# Designing a minibinder against a DUF3795 protein

The target is a DUF3795 domain-containing protein from Candidatus Lokiarchaeota.

Target sequence: MKDVKTFRIQKIISVCGLDCSNCQIYQAPINPRIASKLVRIFDKMWDNVKPEDFHCSTCRGELSECWTKECWIRDCCINDKKLEYCYQCQEFPCTGLEDRANKNKGYKIALNNLKKMKKKEK

Starting binder sequence: SEAERAVASFSDSQARAYIEKVSDDILFIKGEVAAGSHNKVENKIKRFLKEAEKKGMTSVQTAAQLLKWKMATQAAVNQ

All structures and effects on binding described here come from computation, not from experiment.

## Round 1: N39E

What happens when binder Asn39, in helix 3, becomes a negatively charged glutamate?

Result: The substitution is predicted to be neutral, and the starting sequence remains the working design. A hydrogen bond to target Arg100 becomes a salt bridge, while contact with target Cys71 stays and that with Thr68 goes. The charge pairing may only repay what is lost.

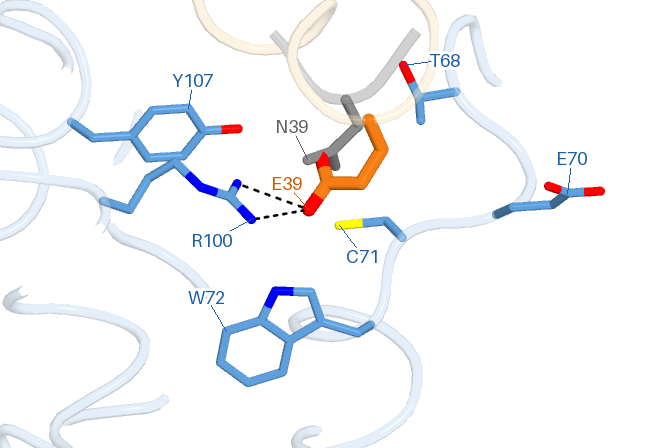
N39E, with the old side chain gray, the new one orange, and target residues including Thr68, Cys71 and Arg100 blue. The close-ups each come from a single predicted structure, whose polar contacts are dashed; the text counts only contacts that most of the models share.

## Round 2: H38N

Can a small amide stand in for the ring of binder His38, in helix 3?

Result: Computed binding goes down sharply. His38 hydrogen-bonds to target Arg100 and Asn104 and rests against Arg100 and Tyr107, whereas asparagine only grazes Tyr107. Binder Asn39 also loses its bond to Arg100. Although the backbone of binder Gly36 gains a bond to Tyr107, asparagine seems too small to fill this site.

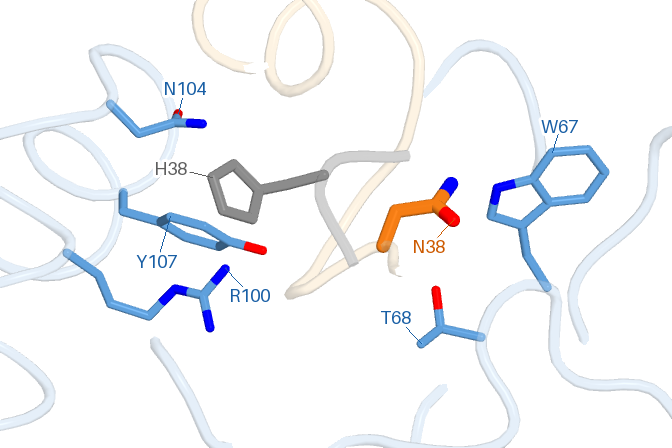
H38N beside target Arg100, Asn104 and Tyr107.

## Round 3: R47P

How does the binder respond to proline in place of Arg47, in helix 3?

Result: The variant is far inferior by the score. Arg47 forms a salt bridge with target Glu70, and the proline variant cannot be placed reliably on the target. Proline removes the charge and lacks the backbone NH that a helix needs, so either effect could be responsible.

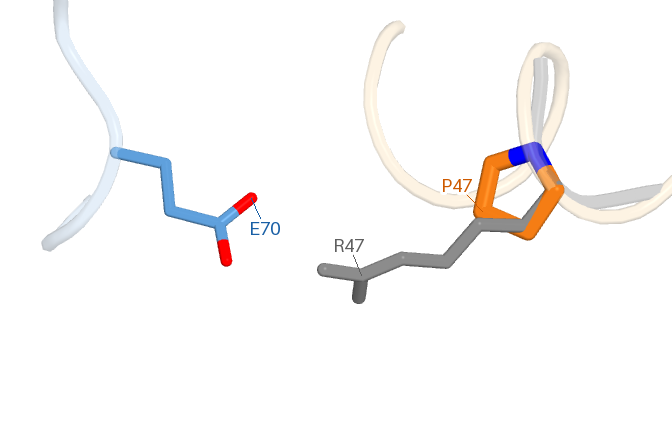
R47P near target Glu70, with the variant superimposed on the working design's pose.

## Round 4: K44E

What follows from reversing the charge of binder Lys44, in helix 3?

Result: Computed binding hardly moves, and Lys44 stays. Glutamate keeps the contact with target Trp46 but gives up both packing and a backbone hydrogen bond at target Met45. Elsewhere, binder Ile26 and Lys30 lose Met45, while binder Ala35 reaches target Leu18 and binder Ser37 bonds to target Trp67. These gains may offset the losses.

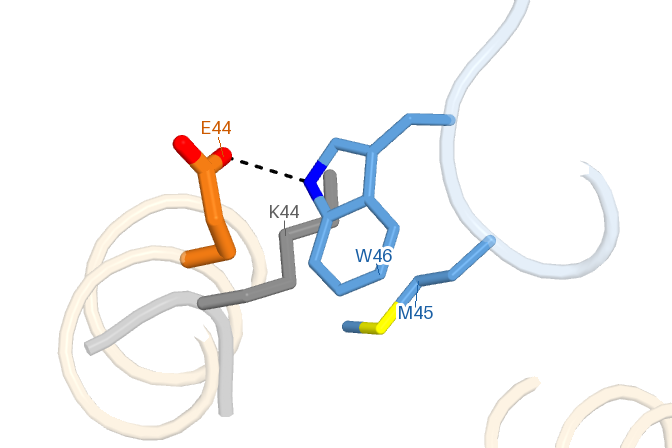
K44E next to target Met45 and Trp46.

## Round 5: K30V/V33I/K40M

Binder Lys30 in helix 2 and Lys40 in helix 3 turn hydrophobic, and Val33 in helix 2 grows slightly. What is the net effect?

Result: The set is predicted to be neutral and is not kept. Both lysines' hydrogen bonds to the target backbone disappear. Val30 retains only target Phe42, Met40 lies against target Trp46 and Trp67, and Ile33 trades its backbone bond with target Gln24 for packing. New nonpolar contact plausibly balances the missing bonds.

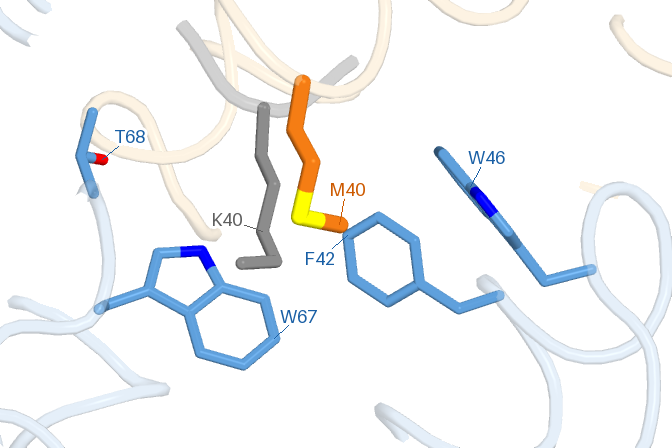
K40M among target Phe42, Trp46, Trp67 and Thr68.

## Round 6: H38Y

What does a larger aromatic ring do in place of binder His38?

Result: Computed binding goes up, and H38Y enters the working design. Tyrosine gives up histidine's hydrogen bonds to target Arg100 and Asn104, and instead lies against both residues and Tyr107. Together with round 2, this suggests that the site values a broad, flat surface more than those particular bonds.

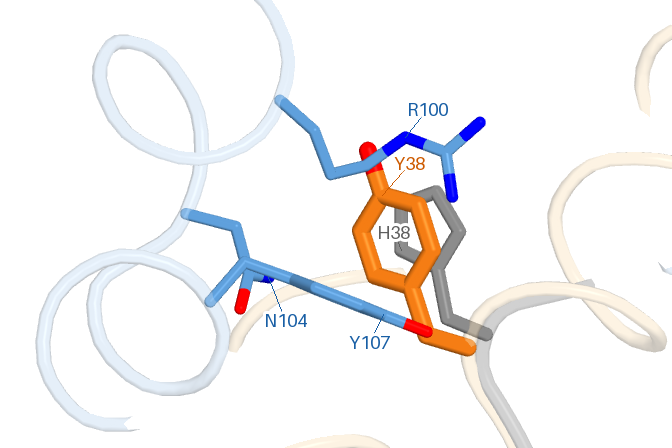
H38Y with target Arg100, Asn104 and Tyr107.

## Round 7: E32D/G36K/E42Y

Binder Glu32 in helix 2 shortens to aspartate, while Gly36 and Glu42 in helix 3 become lysine and tyrosine. How does this variant compare?

Result: It is expected to be a much weaker binder. No dependable pose emerges, so its contacts are unknown. In the working design, Glu32 skims target Lys105, Gly36 skims target Cys23 and Trp67, and Glu42 pairs with target Arg100. Tyrosine cannot keep that salt bridge, and lysine may not fit where glycine sits, but neither cause is isolated.

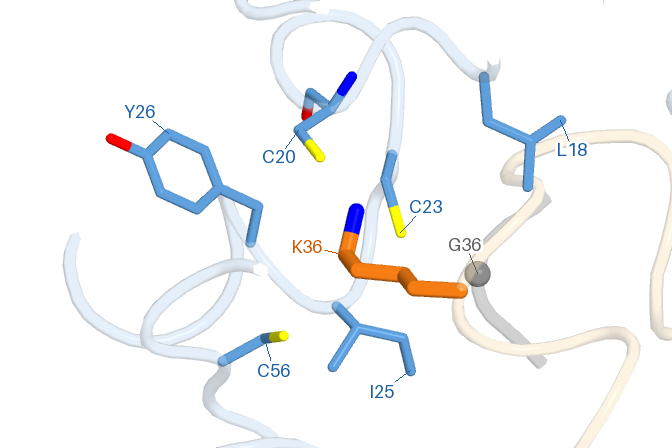
G36K overlaid on the working design's pose, near target Leu18, Cys20, Cys23 and Ile25.

## Round 8: V77I

Does one extra carbon matter at binder Val77, in helix 4?

Result: The substitution is predicted to be strongly deleterious. Valine and isoleucine both touch target Ile41, and the contacts do not explain the drop.

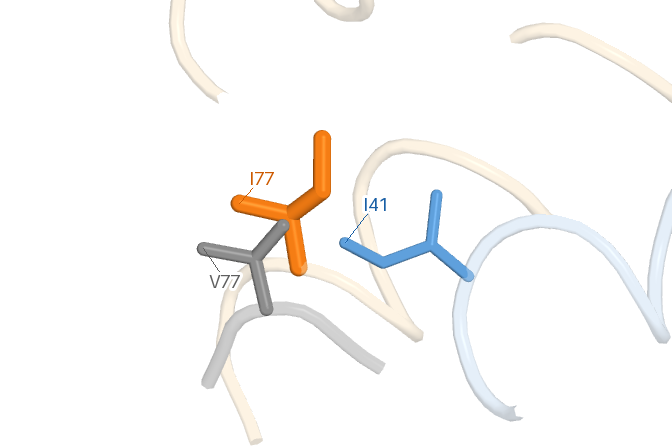
V77I beside target Ile41.

## Round 9: S37I/Y38H/N43K

In binder helix 3, Ser37 becomes isoleucine, Tyr38 returns to histidine and Asn43 becomes lysine. Which way does the prediction go?

Result: Computed binding falls steeply. Ile37 adds target Ile25 to the existing Phe42 contact, and Lys43 replaces a bond to the backbone of target Glu70 with a salt bridge. However, binder Lys30 loses target Phe42, and binder Asn39 loses target Cys71. Undoing the gain of round 6 probably accounts for part of the fall.

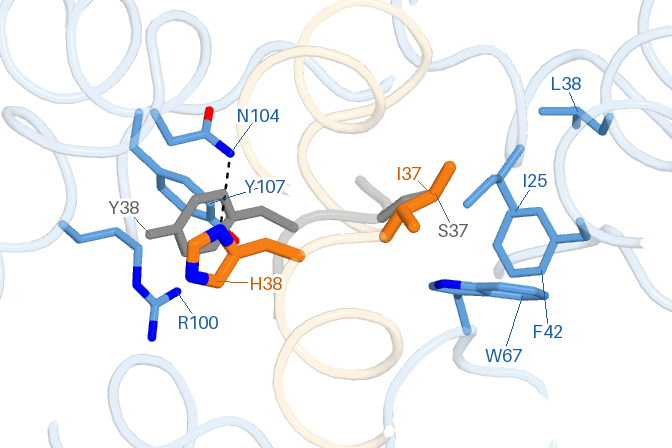
Y38H and S37I with target Ile25, Phe42, Arg100, Asn104 and Tyr107.

## Round 10: F28A/S37T/N39F

What if binder Phe28 in helix 2 shrinks to alanine, while Ser37 and Asn39 become threonine and phenylalanine?

Result: By the score, this design is far inferior. Ala28 loses a faint contact with target Lys105, and Thr37 adds target Ile25 and Trp67. Phe39 spreads over a patch including target Thr68, Trp72, Ile73 and Tyr107, but cannot keep asparagine's hydrogen bond to Arg100. Lost polar pairing or crowding may outweigh the wider contact.

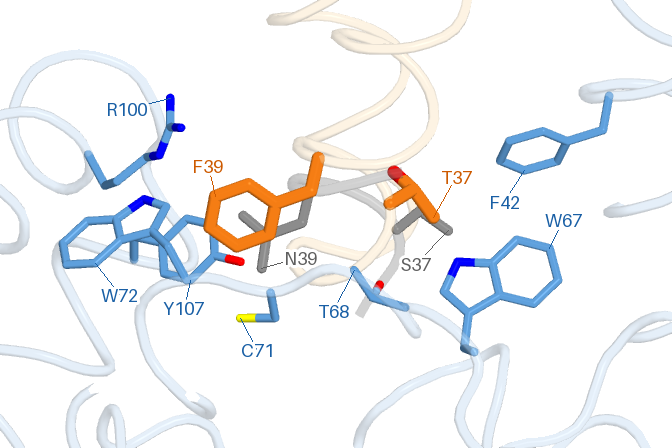
N39F and S37T amid target Phe42, Trp67, Cys71, Trp72 and Arg100.

## Round 11: Y38Q

How does glutamine, a flexible amide, perform in place of binder Tyr38?

Result: A much weaker binder is expected. Glutamine hydrogen-bonds to target Asn104 and still meets Tyr107, but no longer covers Arg100. Both amides tried here fare poorly against the rings they replace, which supports a preference for an aromatic side chain.

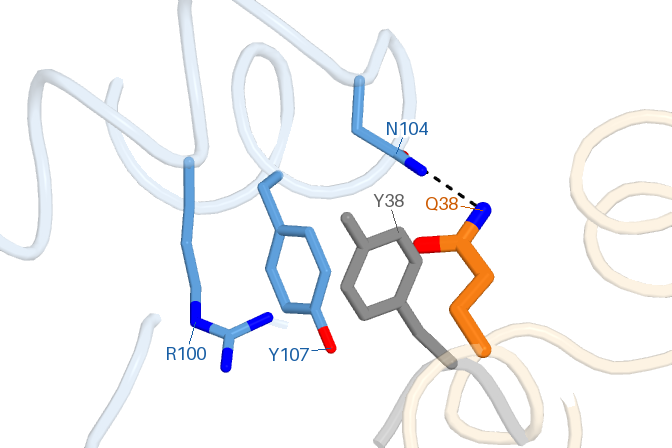
Y38Q facing target Arg100, Asn104 and Tyr107.

## Round 12: A34D/Y38H/N43L

Binder Ala34, in the loop between helices 2 and 3, becomes aspartate, alongside histidine at 38 and leucine at 43. What is the outcome?

Result: The combination is predicted to be highly deleterious. Ala34 sits against target Ile25, whereas Asp34 only brushes that area. Leu43 touches target Glu70 without asparagine's bond to its backbone. His38 regains hydrogen bonds to target Arg100 and Asn104 but loses Tyr107. Removing the binder's tyrosine is again a likely contributor.

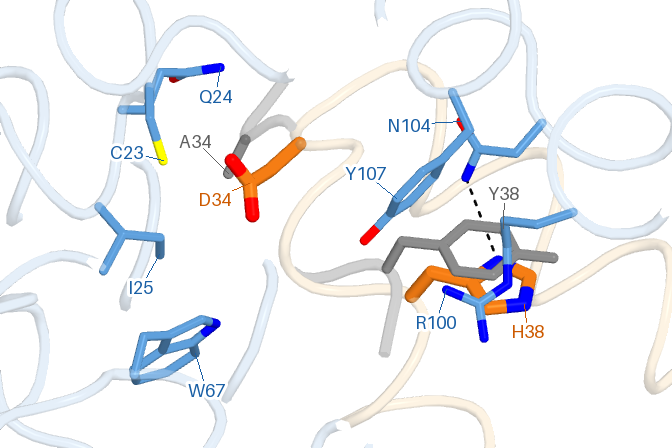
Y38H and A34D with target Gln24, Ile25, Arg100, Asn104 and Tyr107.

## Round 13: S23M/F28E/S37A

What comes of placing methionine at 23 and glutamate at 28 in binder helix 2, while Ser37 loses its hydroxyl?

Result: Computed binding goes down. Neither Met23 nor Glu28 engages the target consistently, and Ala37 touches target Phe42 as serine does. Binder Ala35 gains contact with target Tyr107, and binder Ile45 replaces Ile26 against target Met45. These shifts offer no clear cause.

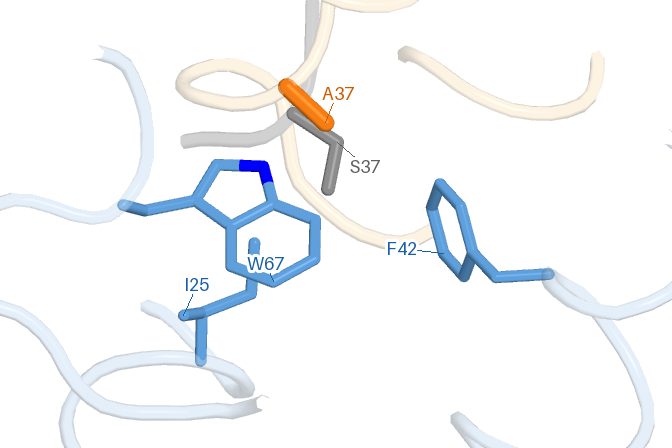
S37A near target Ile25, Phe42 and Trp67.

## Round 14: E2S/V33I/S37A

How does S37A fare with different partners, serine for binder Glu2 in helix 1 and isoleucine for Val33?

Result: This variant is inferior by the score. Position 2 has no lasting target contact, Ile33 keeps valine's contacts with target Gln24 and Ile41, and Ala37 keeps target Phe42. Because this round and the previous one share S37A, the serine hydroxyl may matter, although its removal is not tested alone.

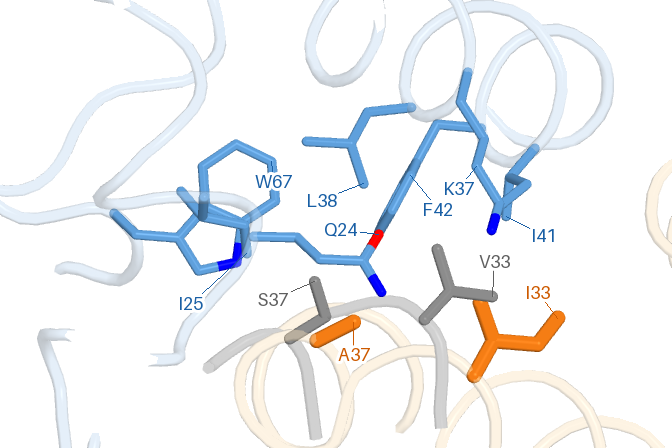
V33I and S37A beside target Gln24, Ile25, Ile41 and Phe42.

## Round 15: T73F

What is the effect of a bulky phenylalanine at binder Thr73, in helix 4?

Result: Computed binding drops a long way. Threonine scarcely reaches target Ile41, and phenylalanine settles against it. But binder Ile26 and Lys30 both lose target Met45, and Lys30 loses its bond to the Ile41 backbone. The ring appears to gain its contact by displacing helix 2 side chains.

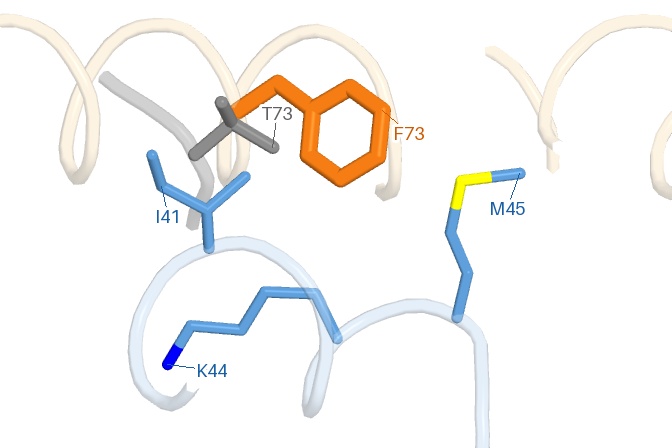
T73F with target Ile41, Lys44 and Met45.

## Round 16: K30H

Can histidine take over from binder Lys30, in helix 2?

Result: The variant is expected to be a far weaker binder. Lysine lies along target Phe42 and Met45 and bonds to the Ile41 backbone, while histidine makes only glancing contact with them. The binder shifts, and its Glu42 loses the salt bridge to target Arg100. A short, polar ring seems poorly suited to this hydrophobic patch.

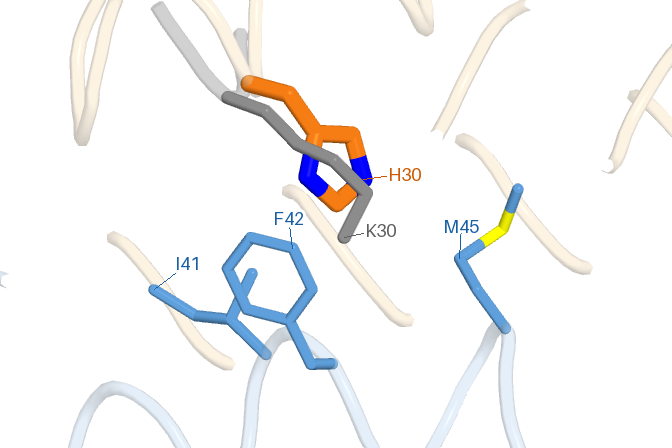
K30H alongside target Ile41, Phe42 and Met45.

## Round 17: S37Y/N39W/V41I

Binder Ser37, Asn39 and Val41, all in helix 3, each grow larger. How does the design respond?

Result: The set is predicted to be severely deleterious. Tyr37 extends to target Ile25, Phe54 and Trp67. Trp39 lies along the target loop around Thr68 and Cys71, without the bond to Arg100. Ile41 of the binder meets target Phe42 instead of Met45 and Trp46, and binder Lys40 loses its bond to the Trp67 backbone. The added bulk may unseat helix 3.

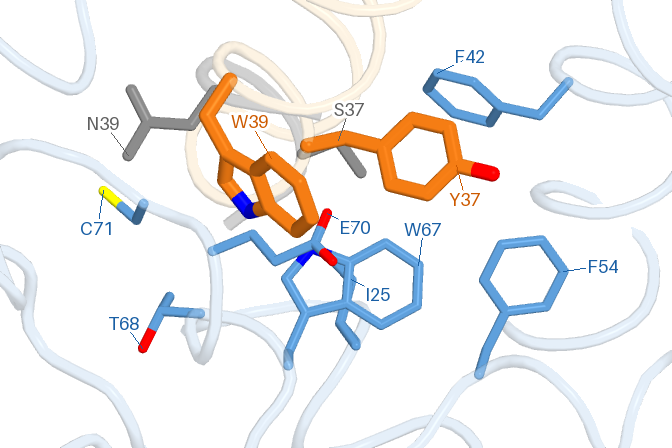
N39W and S37Y among target Ile25, Phe42, Phe54, Trp67 and Cys71.

## Round 18: E42R

What does a charge reversal do at binder Glu42, in helix 3?

Result: The design is far inferior by the score. The salt bridge with target Arg100 gives way to two positive charges close together, and binder Asn39 loses target Cys71. Replacing attraction with repulsion is the likely cause, consistent with the loss of this glutamate in round 7.

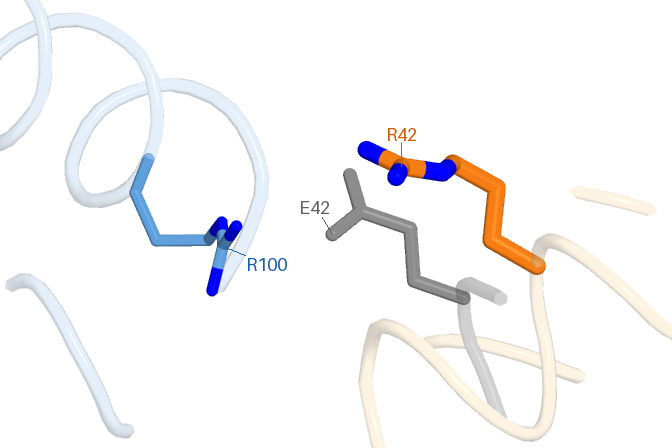
E42R next to target Arg100.

## Round 19: K30F/A34D/G36A

Binder Lys30 becomes phenylalanine, loop residue Ala34 becomes aspartate and Gly36 becomes alanine. What do they do together?

Result: Computed binding goes up greatly, and all three substitutions join the working design. Phe30 gives up lysine's hydrogen bond but nestles among target Ile41, Phe42, Met45 and Trp46. Asp34 keeps the contact with target Ile25, and Ala36 makes only light contact, including with target Leu18 and Trp67.

Elsewhere, the backbones of binder Gly31 and Ala76 gain bonds to target Asn104 and Arg40, respectively, and binder Ala35 meets target Tyr107. Binder Trp69 loses its bond to the backbone of target Lys44. Phenylalanine plausibly fills the hydrophobic patch better than small valine or polar histidine, and alanine may steady helix 3, but the credit cannot be divided.

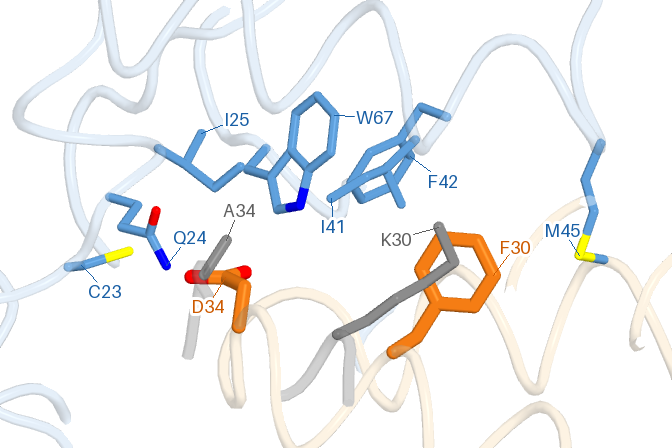
K30F and A34D with target Ile25, Ile41, Phe42 and Met45.

## The final design

The best design comes from round 19 and carries K30F/A34D/G36A/H38Y. It is expected to be a much stronger binder than the starting design, and its interface is predicted with confidence.

Final binder sequence: SEAERAVASFSDSQARAYIEKVSDDILFIFGEVDAASYNKVENKIKRFLKEAEKKGMTSVQTAAQLLKWKMATQAAVNQ

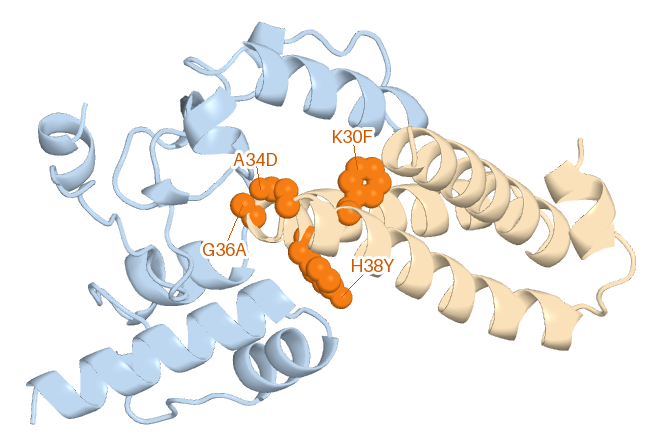
The final complex, with the target pale blue, the binder pale orange and the side chains that differ from the start as orange spheres.

## What this target wants from a binder

The predictions favor aromatic side chains at two binder positions. Tyrosine at 38 covers target Arg100, Asn104 and Tyr107, and is the only improvement shown by a single substitution. Phenylalanine at 30 covers target Ile41, Phe42, Met45 and Trp46, although its support comes jointly with Asp34 and Ala36.

They also favor complementary polar groups along binder helix 3: an acid at 42 and a hydrogen-bond acceptor at 39 for target Arg100, and probably arginine at 47 for target Glu70. Serine at 37 is the safest choice, since every variant replacing it is inferior by the score, though all carry other substitutions. Binder position 44 tolerates glutamate, and 40 tolerates methionine in the combination tried.

The predictions argue against amides at binder position 38, histidine at 30, positive charge at 42, proline at 47, and added bulk at 73 or 77. Large rings at 37 and 39 are also suspect, as those variants reach more of the target while computed binding goes down.